Q: The target is 4a-hydroxytetrahydrobiopterin dehydratase from Penicillium, possibly one domain of it: MASLDNLKASEGEDSSLLKEEIQRLVDTAGWQLQNGDEIQKTYHCRTWTKISDFFTGVATKCKEVNHHPKVILDYNSITFFWKTHSPPGLSQKDVHMADFCDAWAKVVKTVPAESAPTCSDA

The starting nanobody, numbered sequentially along its chain, is: QVQLQESGGGLVQAGGSLRLSCAASGSSVRILIVGWYRQAPGKQRELVAVIGGLTIMYADSVKGRFTISRDNAKNTVYLQMDSLRPEDTAVYYCNAIGYSGGVYEYWGQGTQVTVSS

The predicted pose of the binder on its target:
Amino acid sequence: MASLDNLKASEGEDSSLLKEEIQRLVDTAGWQLQNGDEIQKTYHCRTWTKISDFFTGVATKCKEVNHHPKVILDYNSITFFWKTHSPPGLSQKDVHMADFCDAWAKVVKTVPAESAPTCSDA
Amino acid sequence: QVQLQESGGGLVQAGGSLRLSCAASGSSVRILIVGWYRQAPGKQRELVAVIGGLTIMYADSVKGRFTISRDNAKNTVYLQMDSLRPEDTAVYYCNAIGYSGGVYEYWGQGTQVTVSS
Repeated sequence: MASLDNLKASEGEDSSLLKEEIQRLVDTAGWQLQNGDEIQKTYHCRTWTKISDFFTGVATKCKEVNHHPKVILDYNSITFFWKTHSPPGLSQKDVHMADFCDAWAKVVKTVPAESAPTCSDA
Repeated sequence: QVQLQESGGGLVQAGGSLRLSCAASGSSVRILIVGWYRQAPGKQRELVAVIGGLTIMYADSVKGRFTISRDNAKNTVYLQMDSLRPEDTAVYYCNAIGYSGGVYEYWGQGTQVTVSS
């Protein structure tokens, strides 16, 4: 069992419900808890078009819910980092966006890392 | 669980229009994304259009001809298909991705669209 003892819930959150949701994301959906206050996940795609579509869809959702991530785009992968800045910690918005990313991943048809293309200059 | 019921398929002449409907029913599931996929004989199922809140995406082959929309009060998603071509002939499937203690995918039974030249 991954330890959530260091989970830093945003002030005003139901800490036990949030722990349960974060535990689910970590145990079953491949999210990683960092520093107690941030979750991250990397997705892989076969094409840059799919990486771009992934980002664009999530970016539009960010505008809808007014909640924004750190994002790293690579030629064959995209990594999302979710945390809440005010009040600091993890919140249900982070959980909601993680679930949306997993839903959107099904739309863009992400692949396992080993199925993604290698660097084109290799 | 979620039940998806497609309707609106049929036979239409090239250049014509059809409107597909996908009605969702079921309890305790928050729908995140609804979309339409299609599969022609001998081909893989392919994305046509999806909608998740303000997020909308279309396949390049249908942009400008097809419009996805939703009616939240009826829990129904529509696909308006204009300027239909024979290559749009396929079984069209409704797909939903929803939250119910996790993220799950649901499929409808499909509705046939046949575009005659």

A: Every structure and outcome here is a computed prediction, not a measurement.

Q: The first candidate is Val103Leu + Glu105Ile in CDR3. The valine rests on target Asp99, Asp102 and Ala103, the glutamate on target Lys106. What happens?

A: It scores far below the starting design and has no reliable docked position. Losing a negative charge beside the lysine may hurt, though leucine's shape could too.

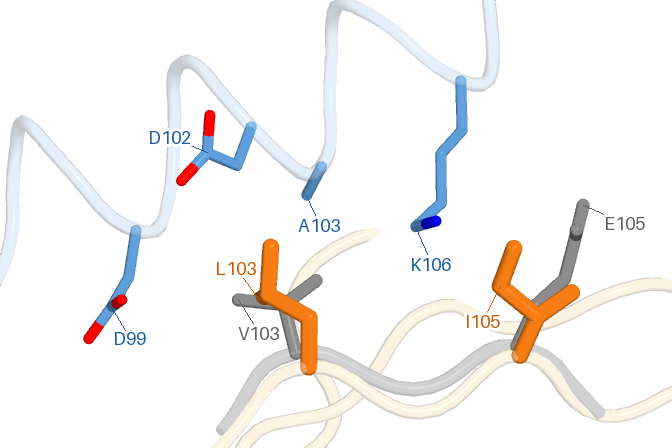
Val103Leu + Glu105Ile overlaid on the earlier pose near target Asp99, Asp102, Ala103 and Lys106, with old side chains gray, new ones orange and target residues blue. Each close-up shows one of several predicted models, with close polar atoms joined by dashes; the text goes by what most predictions agree on, which may be fewer bonds.

Q: What about Val50Lys + Gly53Tyr in CDR2? The valine lies against target Trp104 and Val107; the glycine grazes target Glu64.

A: This is expected to be a much weaker binder, with no clear placement. Lysine probably suits that nonpolar patch poorly, and tyrosine may crowd the loop.

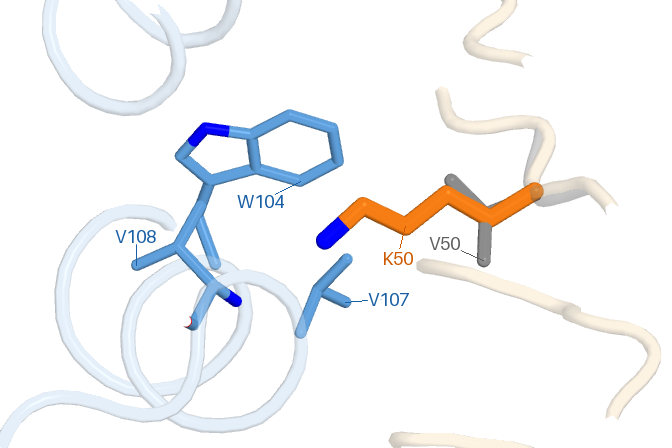
Val50Lys overlaid on the earlier pose near target Trp104, Val107 and Val108.

Q: And Gly53Ile + Gly101Arg? These glycines only brush target Glu64 and, from CDR3, target Arg24.

A: The pair is far inferior by the score, and its docking is uncertain. The loops may need glycine's flexibility, or the two arginines may repel.

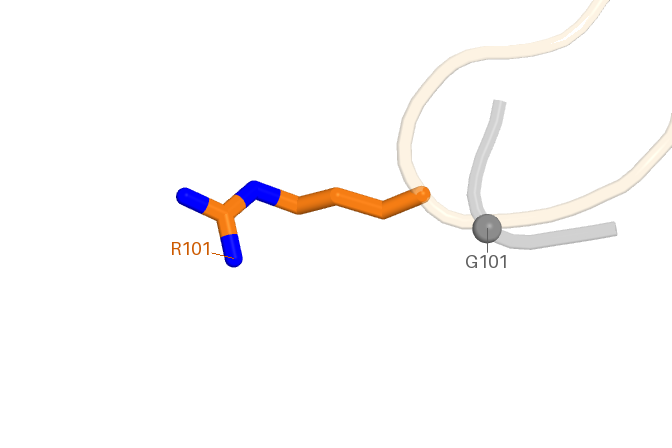
Gly101Arg overlaid on the earlier pose, with no target residue close enough to draw.

Q: Next is Ile97Trp + Gly101Asp in CDR3. The isoleucine touches target Ala103 and Lys106, and the glycine is near target Arg24.

A: It scores far below the start. Tryptophan keeps both partners and Asp101 gains a backbone hydrogen bond with Arg24, so the contacts don't explain the drop.

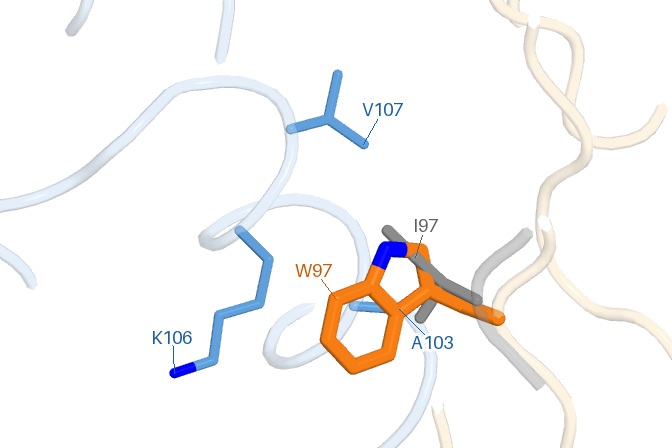
Ile97Trp with target Ala103, Lys106 and Val107.

Q: In CDR1, Leu32 meets target Asp99 and Ala103, while Ile33 nestles among target Phe100, Ala103, Trp104 and Val107. How does Leu32Asn + Ile33Phe fare?

A: A much weaker binder is expected. Phenylalanine keeps the same neighbors, but asparagine loses Asp99. The shorter, polar side chain may cover that helix less well, though the ring could also fit poorly.

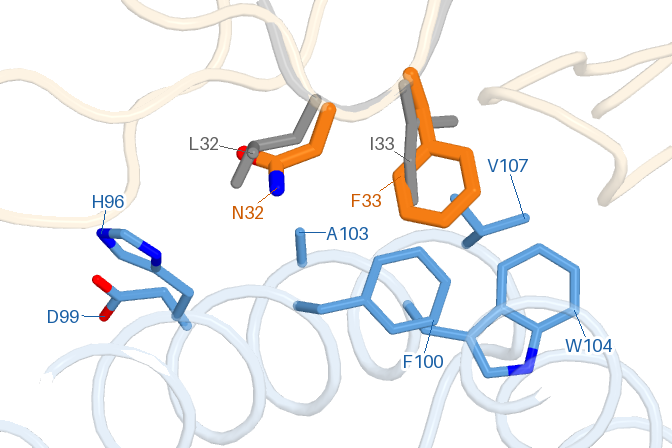
Leu32Asn + Ile33Phe with target His96, Asp99, Phe100, Ala103, Trp104 and Val107.

Q: Ile33Trp + Met57His alters the same isoleucine and a CDR2 methionine lying on target Asp53 and Trp104. What follows?

A: The candidate scores far lower, without a dependable binding position. Tryptophan may be too bulky, and histidine may lack methionine's pliable, nonpolar fit.

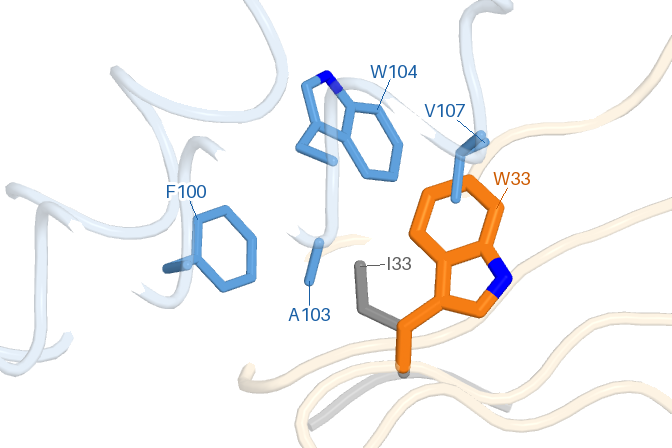
Ile33Trp overlaid on the earlier pose near target Phe100, Ala103, Trp104 and Val107.

Q: What of Ile33Tyr + Gly101Asp, again at the nonpolar patch and beside target Arg24?

A: It is far inferior by the score, and no convincing complex emerges. Tyrosine's hydroxyl may be hard to bury, but the aspartate could share the blame.

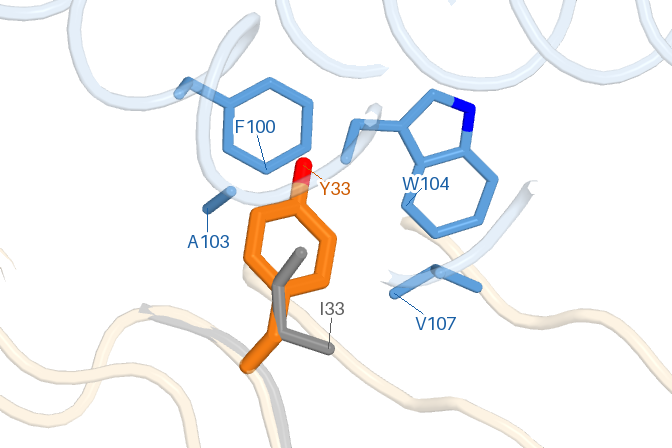
Ile33Tyr overlaid on the earlier pose near target Phe100, Ala103, Trp104 and Val107.

Q: Val34Leu changes a CDR1 residue that has no lasting contact with the target. Does it matter?

A: It scores above the start and becomes the working design. Leucine makes no consistent contact either, so any benefit is presumably indirect, perhaps through internal packing that supports the neighboring Ile33.

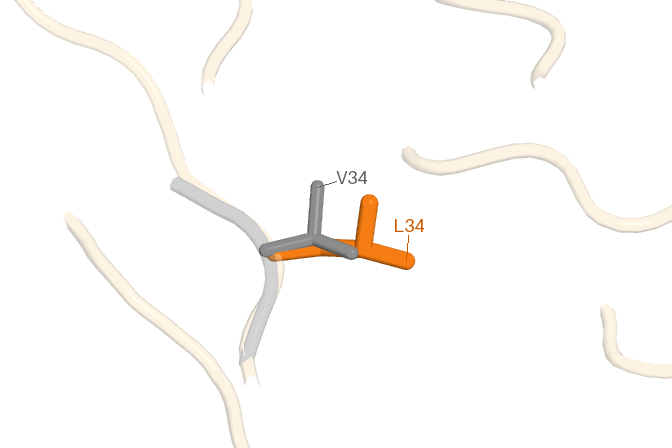
Val34Leu, with no target residue close enough to draw.

Q: With Leu34 in place, what does Ile33Pro do to the residue touching target Phe100, Ala103, Trp104 and Val107?

A: It is expected to be a far weaker binder than the working design. Proline keeps only Trp104 and Val107. Binder Leu32 loses target Ala103, and binder Thr55 loses target Phe100 and its hydrogen bond to target Gly57. New contacts from binder Leu54 and Tyr99 evidently don't compensate. Proline probably underfills the patch and distorts CDR1.

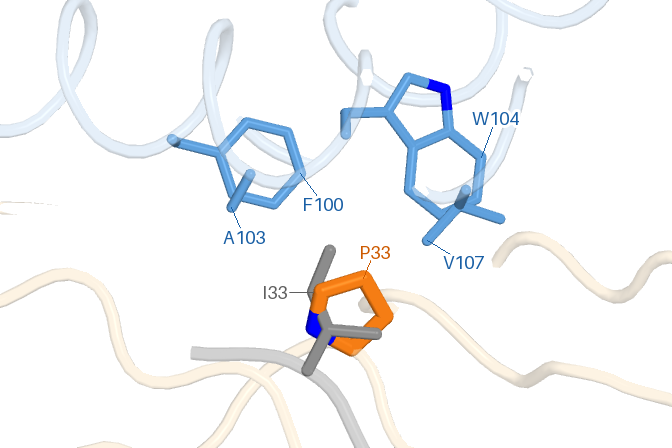
Ile33Pro with target Phe100, Ala103, Trp104 and Val107.

Q: Ile33His + Thr55Ser pairs that isoleucine with a CDR2 threonine, which hydrogen-bonds to the target's Gly57 backbone and Lys61 and lies against its Gly57, Phe100 and Trp104. The result?

A: It falls far below the working design by the score. The nanobody shifts, both new residues merely skim the target, and binder Tyr99 leaves target Asp99. Both replacements reduce nonpolar surface, which likely loosens the fit.

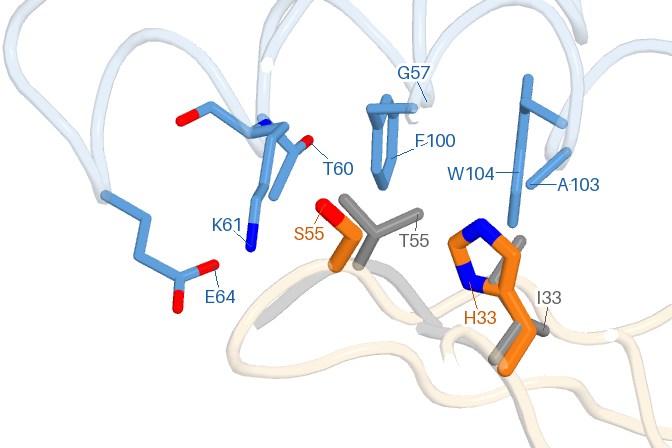
Ile33His + Thr55Ser with target Gly57, Thr60, Lys61, Glu64, Phe100, Ala103 and Trp104.

Q: How about Leu32Gln alone, replacing the leucine on target Asp99 and Ala103?

A: It is inferior by the score. Glutamine gives up both contacts and only brushes target Lys61 and His96. Binder Tyr99 loses target Glu21 and Arg24, instead hydrogen-bonding to the backbone of target Phe100. Leucine's nonpolar packing seems to help position this edge of the interface.

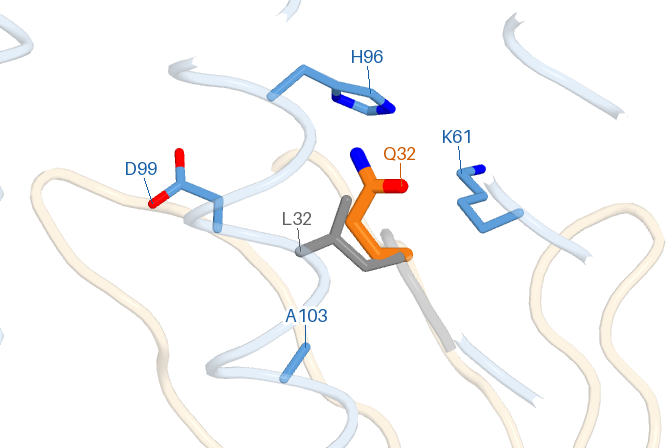
Leu32Gln with target Lys61, His96, Asp99 and Ala103.

Q: And Leu32Met + Ile33Phe, at the same two residues flanking target Ala103?

A: This is expected to be a weaker binder, though the drop is smaller than with the asparagine pairing. Both keep their partners and methionine adds target Phe100, which binder Thr55 loses. The bulkier ring may disturb nearby packing, but neither replacement is isolated.

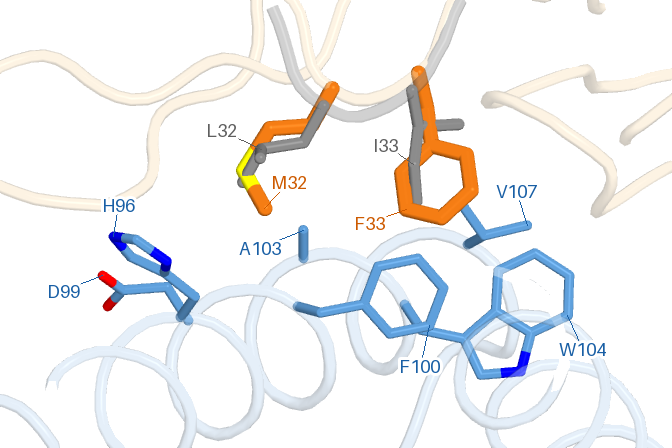
Leu32Met + Ile33Phe with target His96, Asp99, Phe100, Ala103, Trp104 and Val107.

Q: Now comes Arg30Gln + Thr55Leu. The CDR1 arginine hydrogen-bonds to target His96, and the threonine to target Gly57 and Lys61. Where does it land?

A: It scores about level with the working design, which stays. Glutamine only grazes His96, while leucine lies against target Gly57, Thr60, Phe100 and Trp104. Nonpolar contact may offset the lost hydrogen bonds.

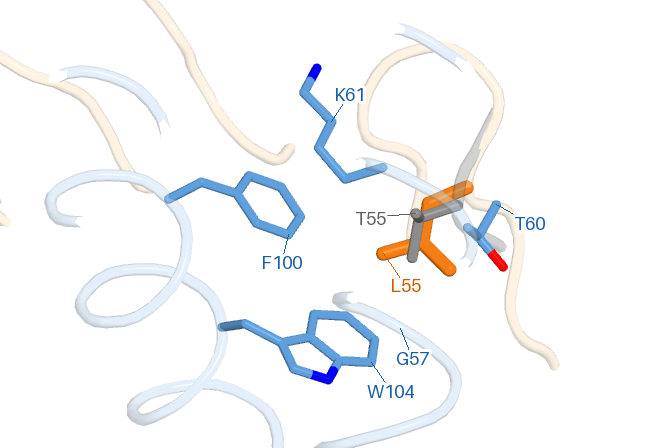
Thr55Leu with target Gly57, Thr60, Lys61, Phe100 and Trp104.

Q: What if Thr55Ile alone replaces that hydrogen-bonding threonine?

A: The score is essentially unchanged, so threonine remains. Isoleucine touches the same target residues as leucine did, suggesting that the hydroxyl is dispensable if packing replaces it.

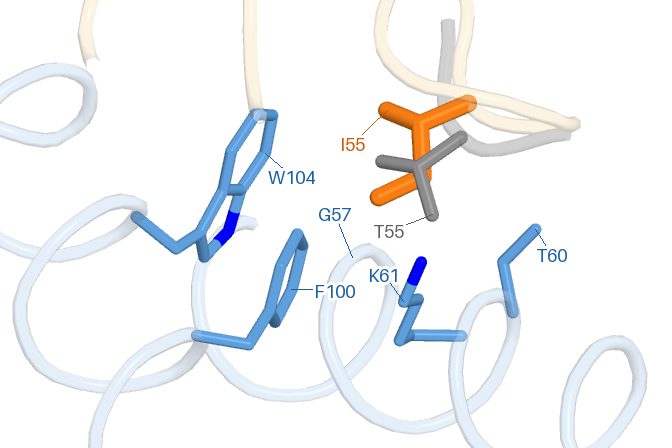
Thr55Ile with target Gly57, Thr60, Lys61, Phe100 and Trp104.

Q: Thr55Pro + Val103Ile changes that threonine and the valine now on target Asp99, Asp102, Ala103 and Lys106. How does it compare?

A: It is expected to be a stronger binder, and both replacements join the working design. Proline sits against target Gly57, Thr60, Lys61 and Trp104, and isoleucine keeps valine's partners. Binder Gly52 gains a backbone hydrogen bond with target Lys61 and binder Leu54 reaches target Thr60, although binder Tyr99 loses target Asp99. Proline may hold CDR2 in a useful shape and isoleucine may pack more fully; their shares can't be separated.

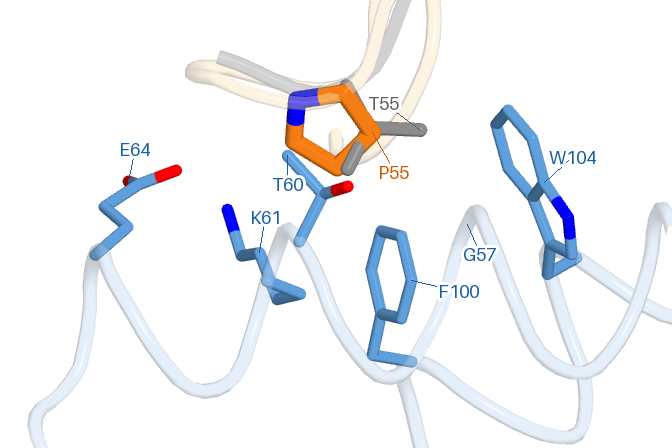
Thr55Pro with target Gly57, Thr60, Lys61, Glu64, Phe100 and Trp104.

Q: What about Gly52Met + Gly101Asp? The first glycine makes that bond to target Lys61, and the second grazes target Arg24.

A: It scores far below the working design. Methionine keeps the bond and reaches target Phe100 and Trp104, but binder Pro55 loses Trp104, perhaps crowded out. Asp101 hardly touches Arg24. Every candidate with it scores poorly, though always alongside another replacement.

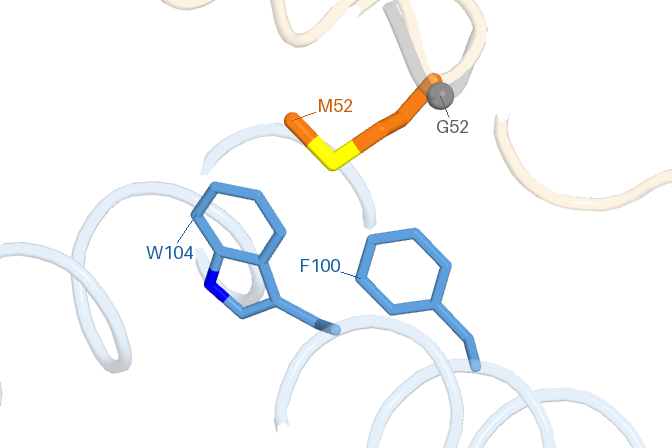
Gly52Met with target Phe100 and Trp104.

Q: Which design is best overall?

A: The one carrying Val34Leu + Thr55Pro + Val103Ile, which scores above the start and has a confidently predicted interface: QVQLQESGGGLVQAGGSLRLSCAASGSSVRILILGWYRQAPGKQRELVAVIGGLPIMYADSVKGRFTISRDNAKNTVYLQMDSLRPEDTAVYYCNAIGYSGGIYEYWGQGTQVTVSS

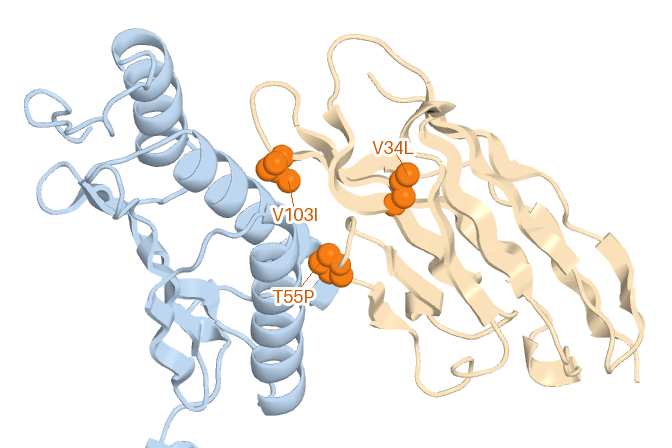
The final complex, with the target pale blue, the binder pale orange and side chains that differ from the start as orange spheres.

Q: What does this target want from a binder?

A: The predictions favor moderately sized nonpolar side chains on the helical patch of target Phe100, Ala103, Trp104 and Val107. Binder Ile33 sits at its center, surrounded by Leu32, Val50, Met57 and Ile97, with Leu34 perhaps supporting it from behind. In CDR3, binder Ile103 covers target Asp99 through Lys106, and binder Tyr99 hydrogen-bonds to target Arg24.

In CDR2, backbone hydrogen bonds run from binder Gly52 and Leu54 to target Lys61 and Glu64. Binder position 55 tolerates nonpolar residues, and the best design has proline there alongside Ile103.

The predictions disfavor proline at binder position 33 and polar amides at 32. On evidence from paired replacements only, they also argue against aromatic rings at 33 or 97, lysine at 50, losing Glu105, and replacing the loop glycines at 52, 53 and 101.